The starting design was a helical minibinder of 69 residues, modelled against the lipoprotein NlpC from Gammaproteobacteria. Every structure here was computed, and every verdict on binding came from a prediction rather than a measurement.

Target sequence (possibly one domain of the protein): MNVPLSSSPSFTNVYKEWKGTPYKLGGTTQKGIDCSAFVQVGFADVLNMQLPRTTAEQARKGKWVDIKALKKGDLVFFKTGRRLRHVGIYMGNSEFLHASTSQGVMISNLKNPYWQRTYWQARRITP

Starting binder: SEEFMEFVREYEAIEEMSDEEYKRFMRRLRRKFRKDPEMMKKFYEENPMGAELEMMLFEREYGGEEDEG

Co-folded model of the target and the binder:
Amino acid sequence: MNVPLSSSPSFTNVYKEWKGTPYKLGGTTQKGIDCSAFVQVGFADVLNMQLPRTTAEQARKGKWVDIKALKKGDLVFFKTGRRLRHVGIYMGNSEFLHASTSQGVMISNLKNPYWQRTYWQARRITP
Amino acid sequence: SEEFMEFVREYEAIEEMSDEEYKRFMRRLRRKFRKDPEMMKKFYEENPMGAELEMMLFEREYGGEEDEG
């Protein structure tokens, strides 16, 4: 009888599987993935939901959520360059899961000054 | 340190730059990074998500050496 360790999908298990996957603009695989594609992977695996491919499209989905009302699974968005936008998945406790250009797939903290100053908005995507 | 912080502040306004201001700023930043790898490392640490990707995109779109003043 098979009792899988990850029989219930979770964002923690997505992190464990993808941790350290390098960032690649336009990438969709464990050889390299960008931020919005990684969010797609997470939502497909954990919530059985299809999200749009791009950060810009994802930023318009669902309903707006105040940073003080964040719940696990909410999307958090950042302005990181001239036209660069970034997205991650809120994990609770001020943490979010994302594909970082500098460190690949990782967990970061919203209390970090960089993430605070680049913070843009949050969205809650529900069926 | 003072020069470093000026680059950081200019980068924070990068959305407001015209195409010509953007190219001029990014070329100036690239020249500084080539001359001062320690500054480059510190700049990327200060901007961990965007700055390295922004430079990569700049190089893809406007790559090659430019002799503009």

The binder's first two helices gathered around a basic stretch of the target, Lys79 to Arg85, with binder Glu15 and Asp19 forming salt bridges to target Arg85 and Arg82. A later binder loop set Met49 among target residues including His86, Ser100, Thr101, Tyr114 and Trp115, while helix 4 leaned on target Leu84. Below, residues numbered above 69 belong to the target, as does Tyr23; all others are the binder's.

Trial 1 introduced p.Glu15Asp, p.Ser18Asp and p.Glu54Leu, and predicted binding weakened sharply. Glu15 had paired with Arg85, while Glu54 and the backbone of Ser18 had hydrogen-bonded to Arg82. The variant could not be placed reliably, and no single swap could be blamed.

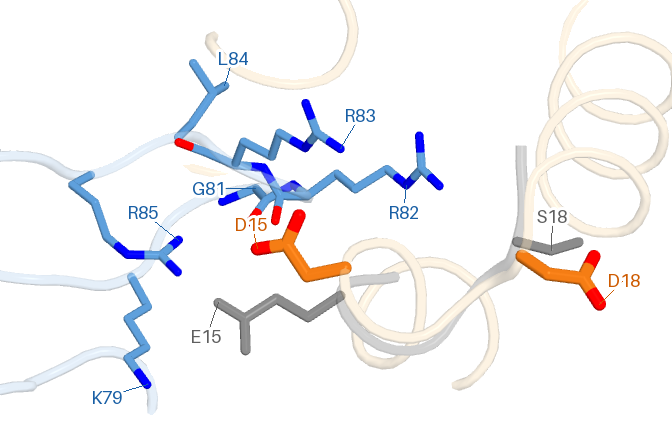
Swaps p.Glu15Asp and p.Ser18Asp overlaid on the earlier pose near target Arg82 and Arg85, with old side chains gray, new ones orange and target residues blue. Each close-up shows one of several predicted models, with close polar atoms joined by dashes; only those that persist from model to model count as bonds in the text.

In trial 2, p.Glu46Ile boosted predicted binding. Glu46, in helix 3, had bonded to Arg117 through its backbone, whereas isoleucine only grazed Tyr114 and Arg117. Those contacts did not explain the gain, but this variant became the incumbent, the design on which further swaps were made.

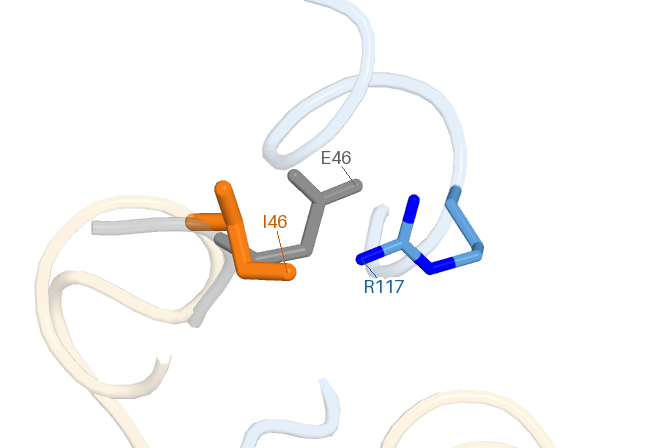
Swap p.Glu46Ile beside target Arg117.

The prediction for trial 3 placed p.Asn47Gly far below the incumbent. Asn47 had only brushed Tyr114 and Arg117, yet glycine left no dependable pose. Its extra backbone freedom may have loosened the loop carrying Met49.

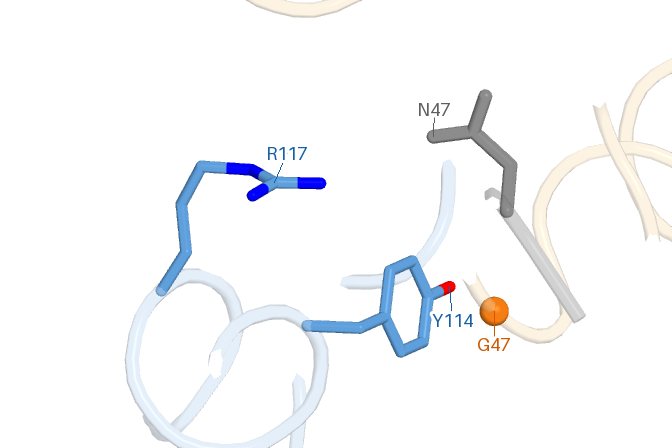
Swap p.Asn47Gly overlaid on the earlier pose near target Tyr114 and Arg117.

When p.Glu15Trp, p.Asn47Ser and p.Glu54Leu went in for trial 4, modelled binding fell steeply. No trustworthy pose emerged. The swaps removed the charge that paired Glu15 with Lys79 and Arg85, altered the loop, and took away the group with which Glu54 bonded to Arg82. Any of these could have mattered.

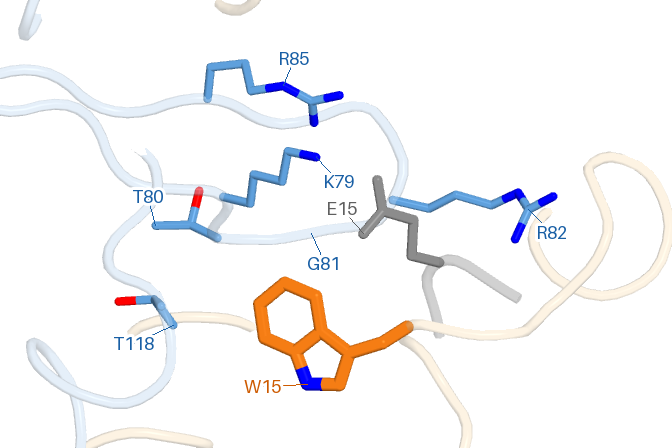
Swap p.Glu15Trp near target Lys79, Arg82 and Arg85.

On its own in trial 5, p.Glu54Ser reduced predicted binding. From helix 4, Glu54 had rested against Gly81 and Leu84 and reached the Arg82 backbone. Serine was probably too short to do the same, although its pose was too uncertain to tell.

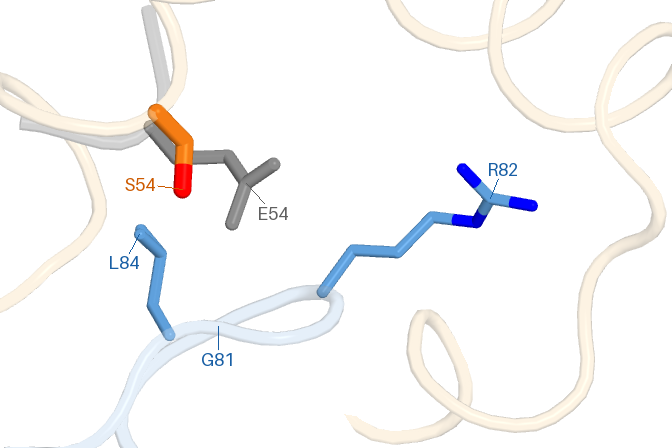
Swap p.Glu54Ser near target Gly81, Arg82 and Leu84.

The calculation for trial 6 put p.Met49Glu above the incumbent. Methionine had packed broadly, including against target Tyr23, Thr80 and His86. Glutamate gave up those three, stayed against Ser100, Tyr114 and Trp115, and hydrogen-bonded to Ser100, Thr101 and Ser102. Nearby, the backbones of Ile46 and Gly50 gained bonds to Arg117 and Thr101, respectively. A loop rich in hydroxyl groups offers several donors to a carboxylate, which plausibly outweighed the lost packing. Glu49 was carried forward with Ile46.

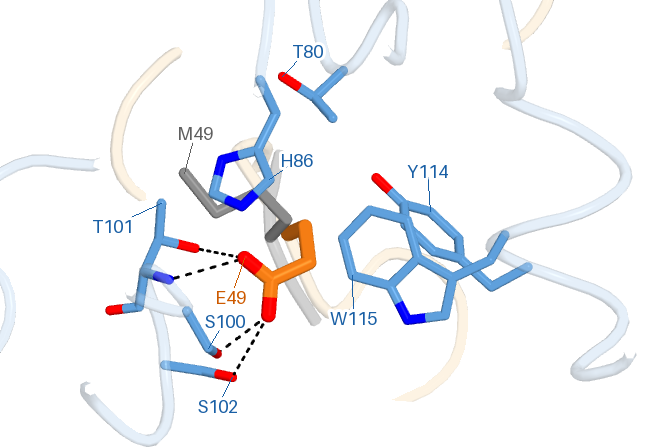
Swap p.Met49Glu among target Ser100, Thr101, Ser102, Tyr114 and Trp115.

With p.Ile14Arg introduced in trial 7, expected binding was much weaker. This helix 1 arginine kept isoleucine's packing against Gly81 and Arg82 and even added hydrogen bonds. However, Glu15 lost its salt bridge to Lys79, and Ser18 its backbone bond to Arg82. A long, positive side chain likely sat poorly beside an already basic stretch.

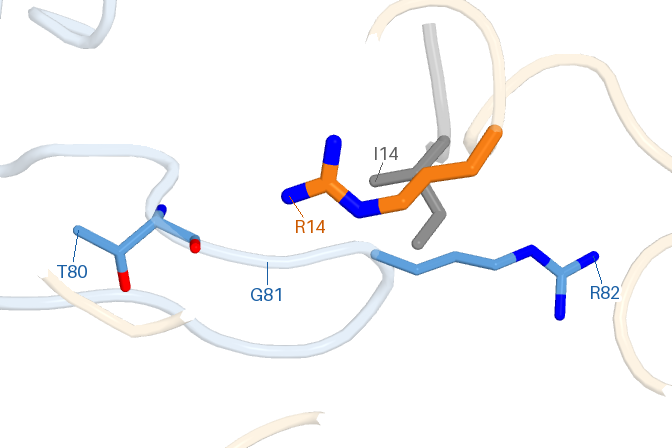
Swap p.Ile14Arg beside target Thr80, Gly81 and Arg82.

In trial 8, p.Asn47Ala lowered computed binding. In the incumbent, Asn47 now hydrogen-bonded to Arg117. Alanine made no lasting contact, and the backbone bonds from Ile46 to Arg117 and Pro48 to Ser102 also went, suggesting that asparagine helped position its neighbours.

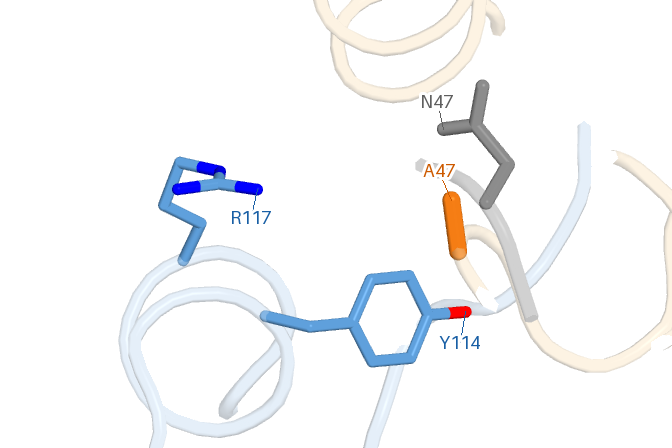
Swap p.Asn47Ala near target Tyr114 and Arg117.

Modelling ranked trial 9, p.Glu49Gln, below the incumbent. Glutamine bonded to His86 and the Thr101 backbone, but the bonds to Ser100 and Ser102 disappeared, as did Gly50's to Thr101. Since the two side chains are nearly the same size, the difference pointed to the charged carboxylate as the better acceptor here.

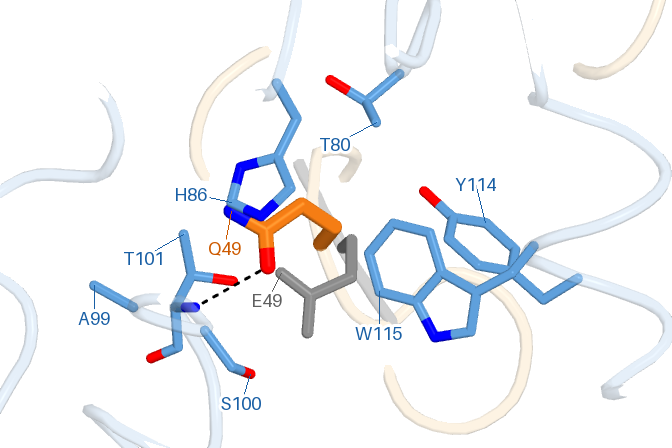
Swap p.Glu49Gln among target His86, Ser100, Thr101 and Trp115.

When trial 10 brought in p.Glu12His, p.Tyr22Val and p.Pro48Phe, predicted binding dropped a long way. His12 replaced a salt bridge to Arg117 with a hydrogen bond, and Val22 still touched Arg82. Phe48 lay against Tyr114 and Trp115 but lacked proline's backbone bond to Ser102. Ser18 and Ile46 lost backbone bonds too, so the damage could not be traced to one swap.

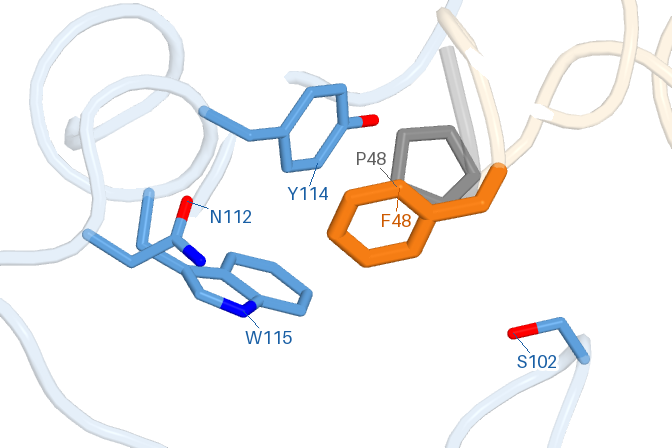
Swap p.Pro48Phe near target Ser102, Tyr114 and Trp115.

Together in trial 11, p.Ile14Asp, p.Met17Trp and p.Glu49Leu greatly reduced modelled binding. Asp14 paired with Lys79, while Glu15 lost both its salt bridges. Trp17 settled against Arg82, its backbone bond shifting to Arg83. Leu49 kept the aromatic packing but could make none of glutamate's side-chain hydrogen bonds. Either patch could have accounted for the loss.

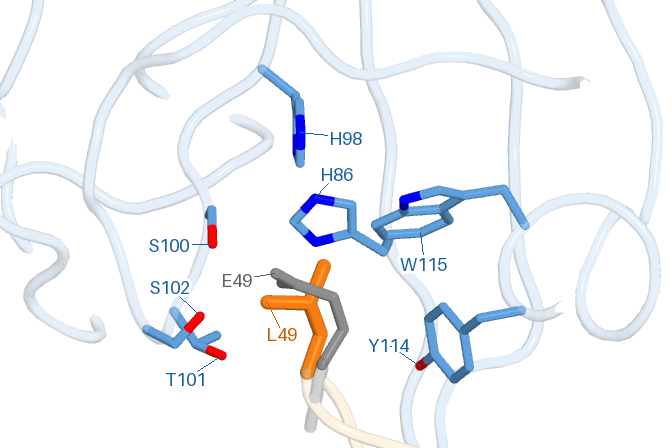
Swap p.Glu49Leu among target Ser100, Thr101, Ser102 and Tyr114.

The prediction for trial 12 put p.Gly50His below the incumbent. Histidine added packing against Thr80 and Leu84 but lost glycine's backbone bond to Thr101. A bulky side chain may have kept the binder loop from seating closely.

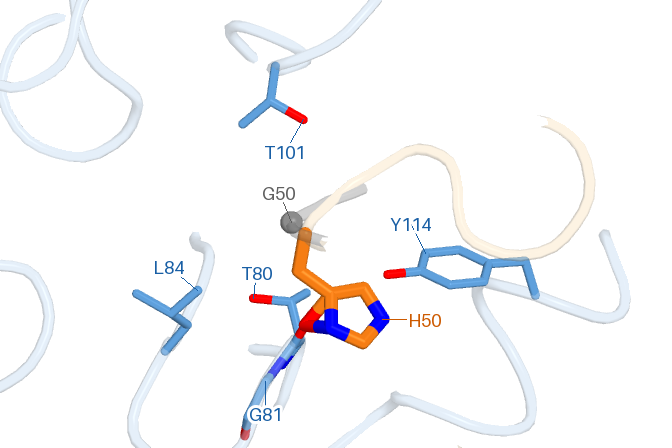
Swap p.Gly50His near target Thr80, Leu84 and Thr101.

Introducing p.Glu12Asn in trial 13 left predicted binding essentially unchanged. A hydrogen bond to Arg117 replaced the salt bridge and packing, so the charge at this helix 1 position seemed dispensable. The incumbent kept Glu12.

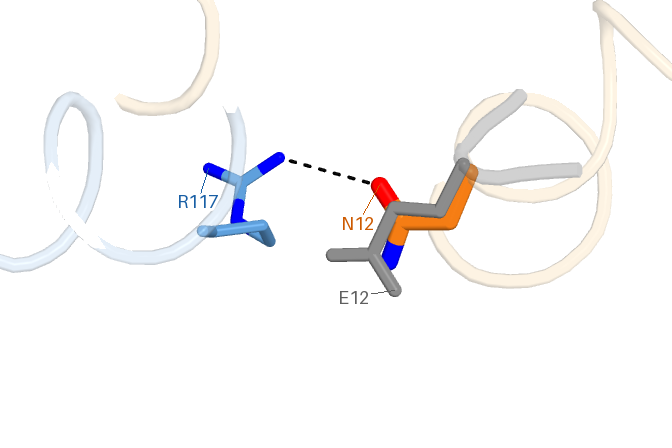
Swap p.Glu12Asn beside target Arg117.

In trial 14, p.Ile14Glu, p.Ser18Gln and p.Asp19Trp cut expected binding severely. All three original residues had engaged Arg82, through packing, a backbone bond and a salt bridge, respectively. Disturbing them together may have released that arginine, but there was no reliable pose to inspect.

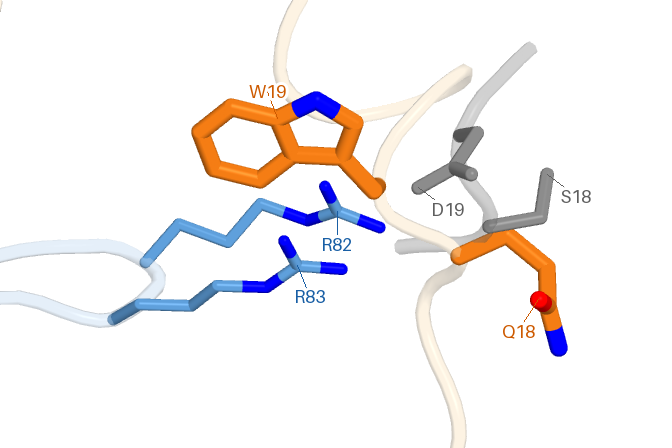
Swaps p.Asp19Trp and p.Ser18Gln overlaid on the earlier pose near target Arg82 and Arg83.

Modelled alone in trial 15, p.Glu49Leu ranked far below the incumbent. It gave no convincing pose. Leucine cannot reproduce glutamate's side-chain bonds to Ser100, Thr101 and Ser102, and its branched shape may also have fitted less well than flexible methionine had.

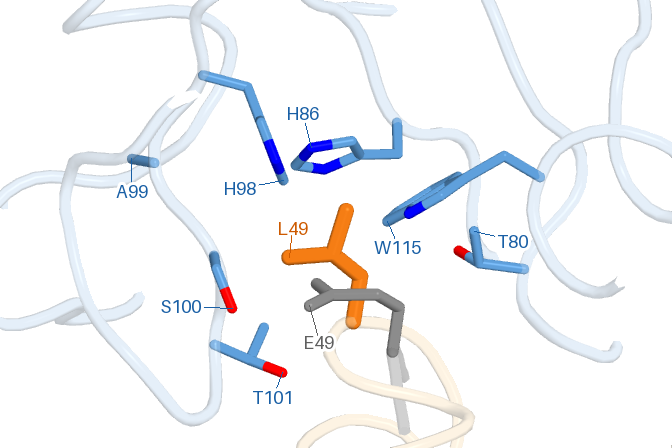
Swap p.Glu49Leu near target His86, Ser100, Thr101 and Trp115.

When p.Asn47Ile was introduced in trial 16, computed binding weakened. Isoleucine merely skimmed Tyr114, and Arg117 lost its bonds to both position 47 and the Ile46 backbone. As with alanine, a nonpolar side chain apparently could not support the local arrangement.

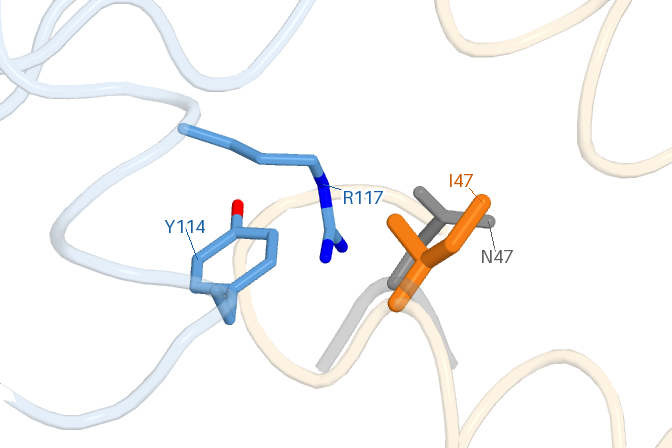
Swap p.Asn47Ile near target Tyr114 and Arg117.

In trial 17, p.Ile46Glu, p.Asn47Phe and p.Glu49Met strongly reduced predicted binding. Glu46 and Phe47 made neither of the earlier bonds to Arg117, and Met49 resumed broad packing in place of the polar network. Undoing two gains while replacing Asn47 probably compounded the cost, though the shares could not be separated.

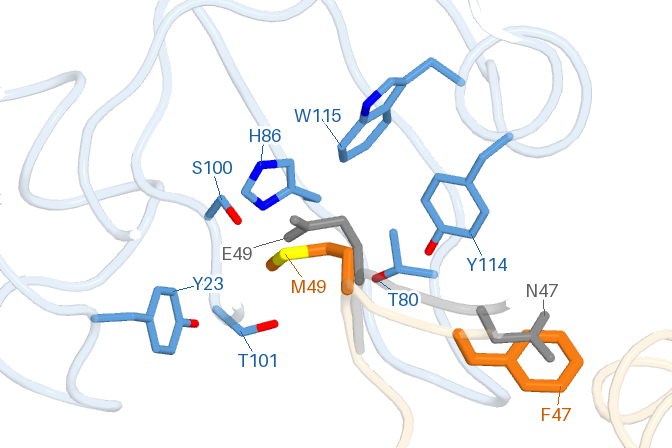
Swaps p.Glu49Met and p.Asn47Phe near target Tyr23, His86, Thr101 and Tyr114.

The calculation for trial 18 placed p.Ile14Gly, p.Glu15Asp and p.Glu54Gln above the incumbent. Gly14 traded side-chain packing for a backbone bond to Arg82, and Tyr11 gained contact with Gly81. Asp15 let go of Lys79, kept Arg85 and bonded to the Arg83 backbone. Gln54 preserved the bond to the Arg82 backbone and the contact with Leu84, and also packed against Arg82. Asn47's bond to Arg117 and Pro48's to Ser102 were lost. Smaller side chains may have let helix 1 nestle closer, but no swap was tested alone, and all three were kept.

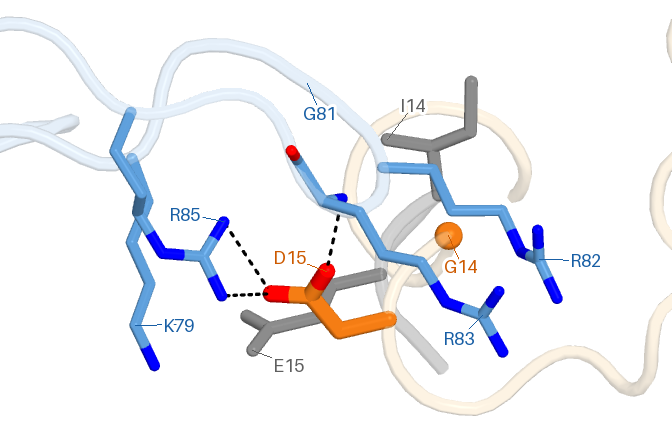
Swaps p.Glu15Asp and p.Ile14Gly near target Gly81, Arg82, Arg83 and Arg85.

That variant was the best overall, carrying p.Ile14Gly, p.Glu15Asp, p.Glu46Ile, p.Met49Glu and p.Glu54Gln. Its predicted binding was far better than the starting design's, and its interface was modelled with confidence.

Final binder: SEEFMEFVREYEAGDEMSDEEYKRFMRRLRRKFRKDPEMMKKFYEINPEGAELQMMLFEREYGGEEDEG

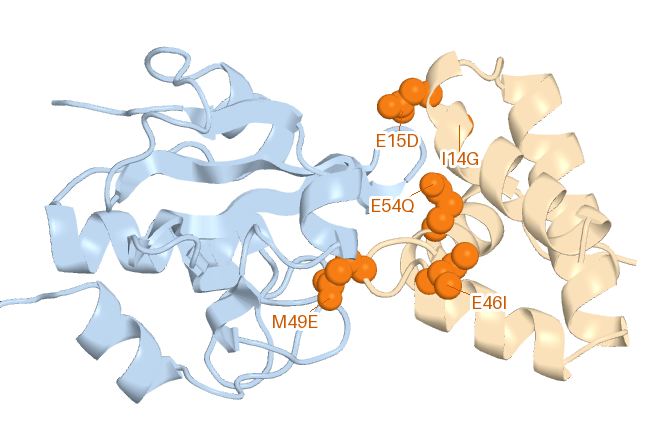
The whole final complex, with the target pale blue, the binder pale orange and side chains that differ from the start as orange spheres.

Overall, the predictions favored a binder that held two patches of the target. At Ser100 to Ser102, they preferred glutamate at binder position 49, accepting hydrogen bonds while lying against Tyr114 and Trp115. Around it they favored Ile46, Asn47 and Gly50, the asparagine perhaps for loop shape, since its bond to Arg117 came and went. Along the basic stretch, they favored acids at 15 and 19, packing from Tyr11 and Tyr22, backbone bonds from 14, 17 and 18, and a long polar side chain at 54, with Gly14, Asp15 and Gln54 supported only as a set. Position 12 tolerated a neutral amide. The changes to avoid, on these predictions, were arginine at 14, replacement of Asn47, loss of the carboxylate at 49, bulk at 50 and a short side chain at 54.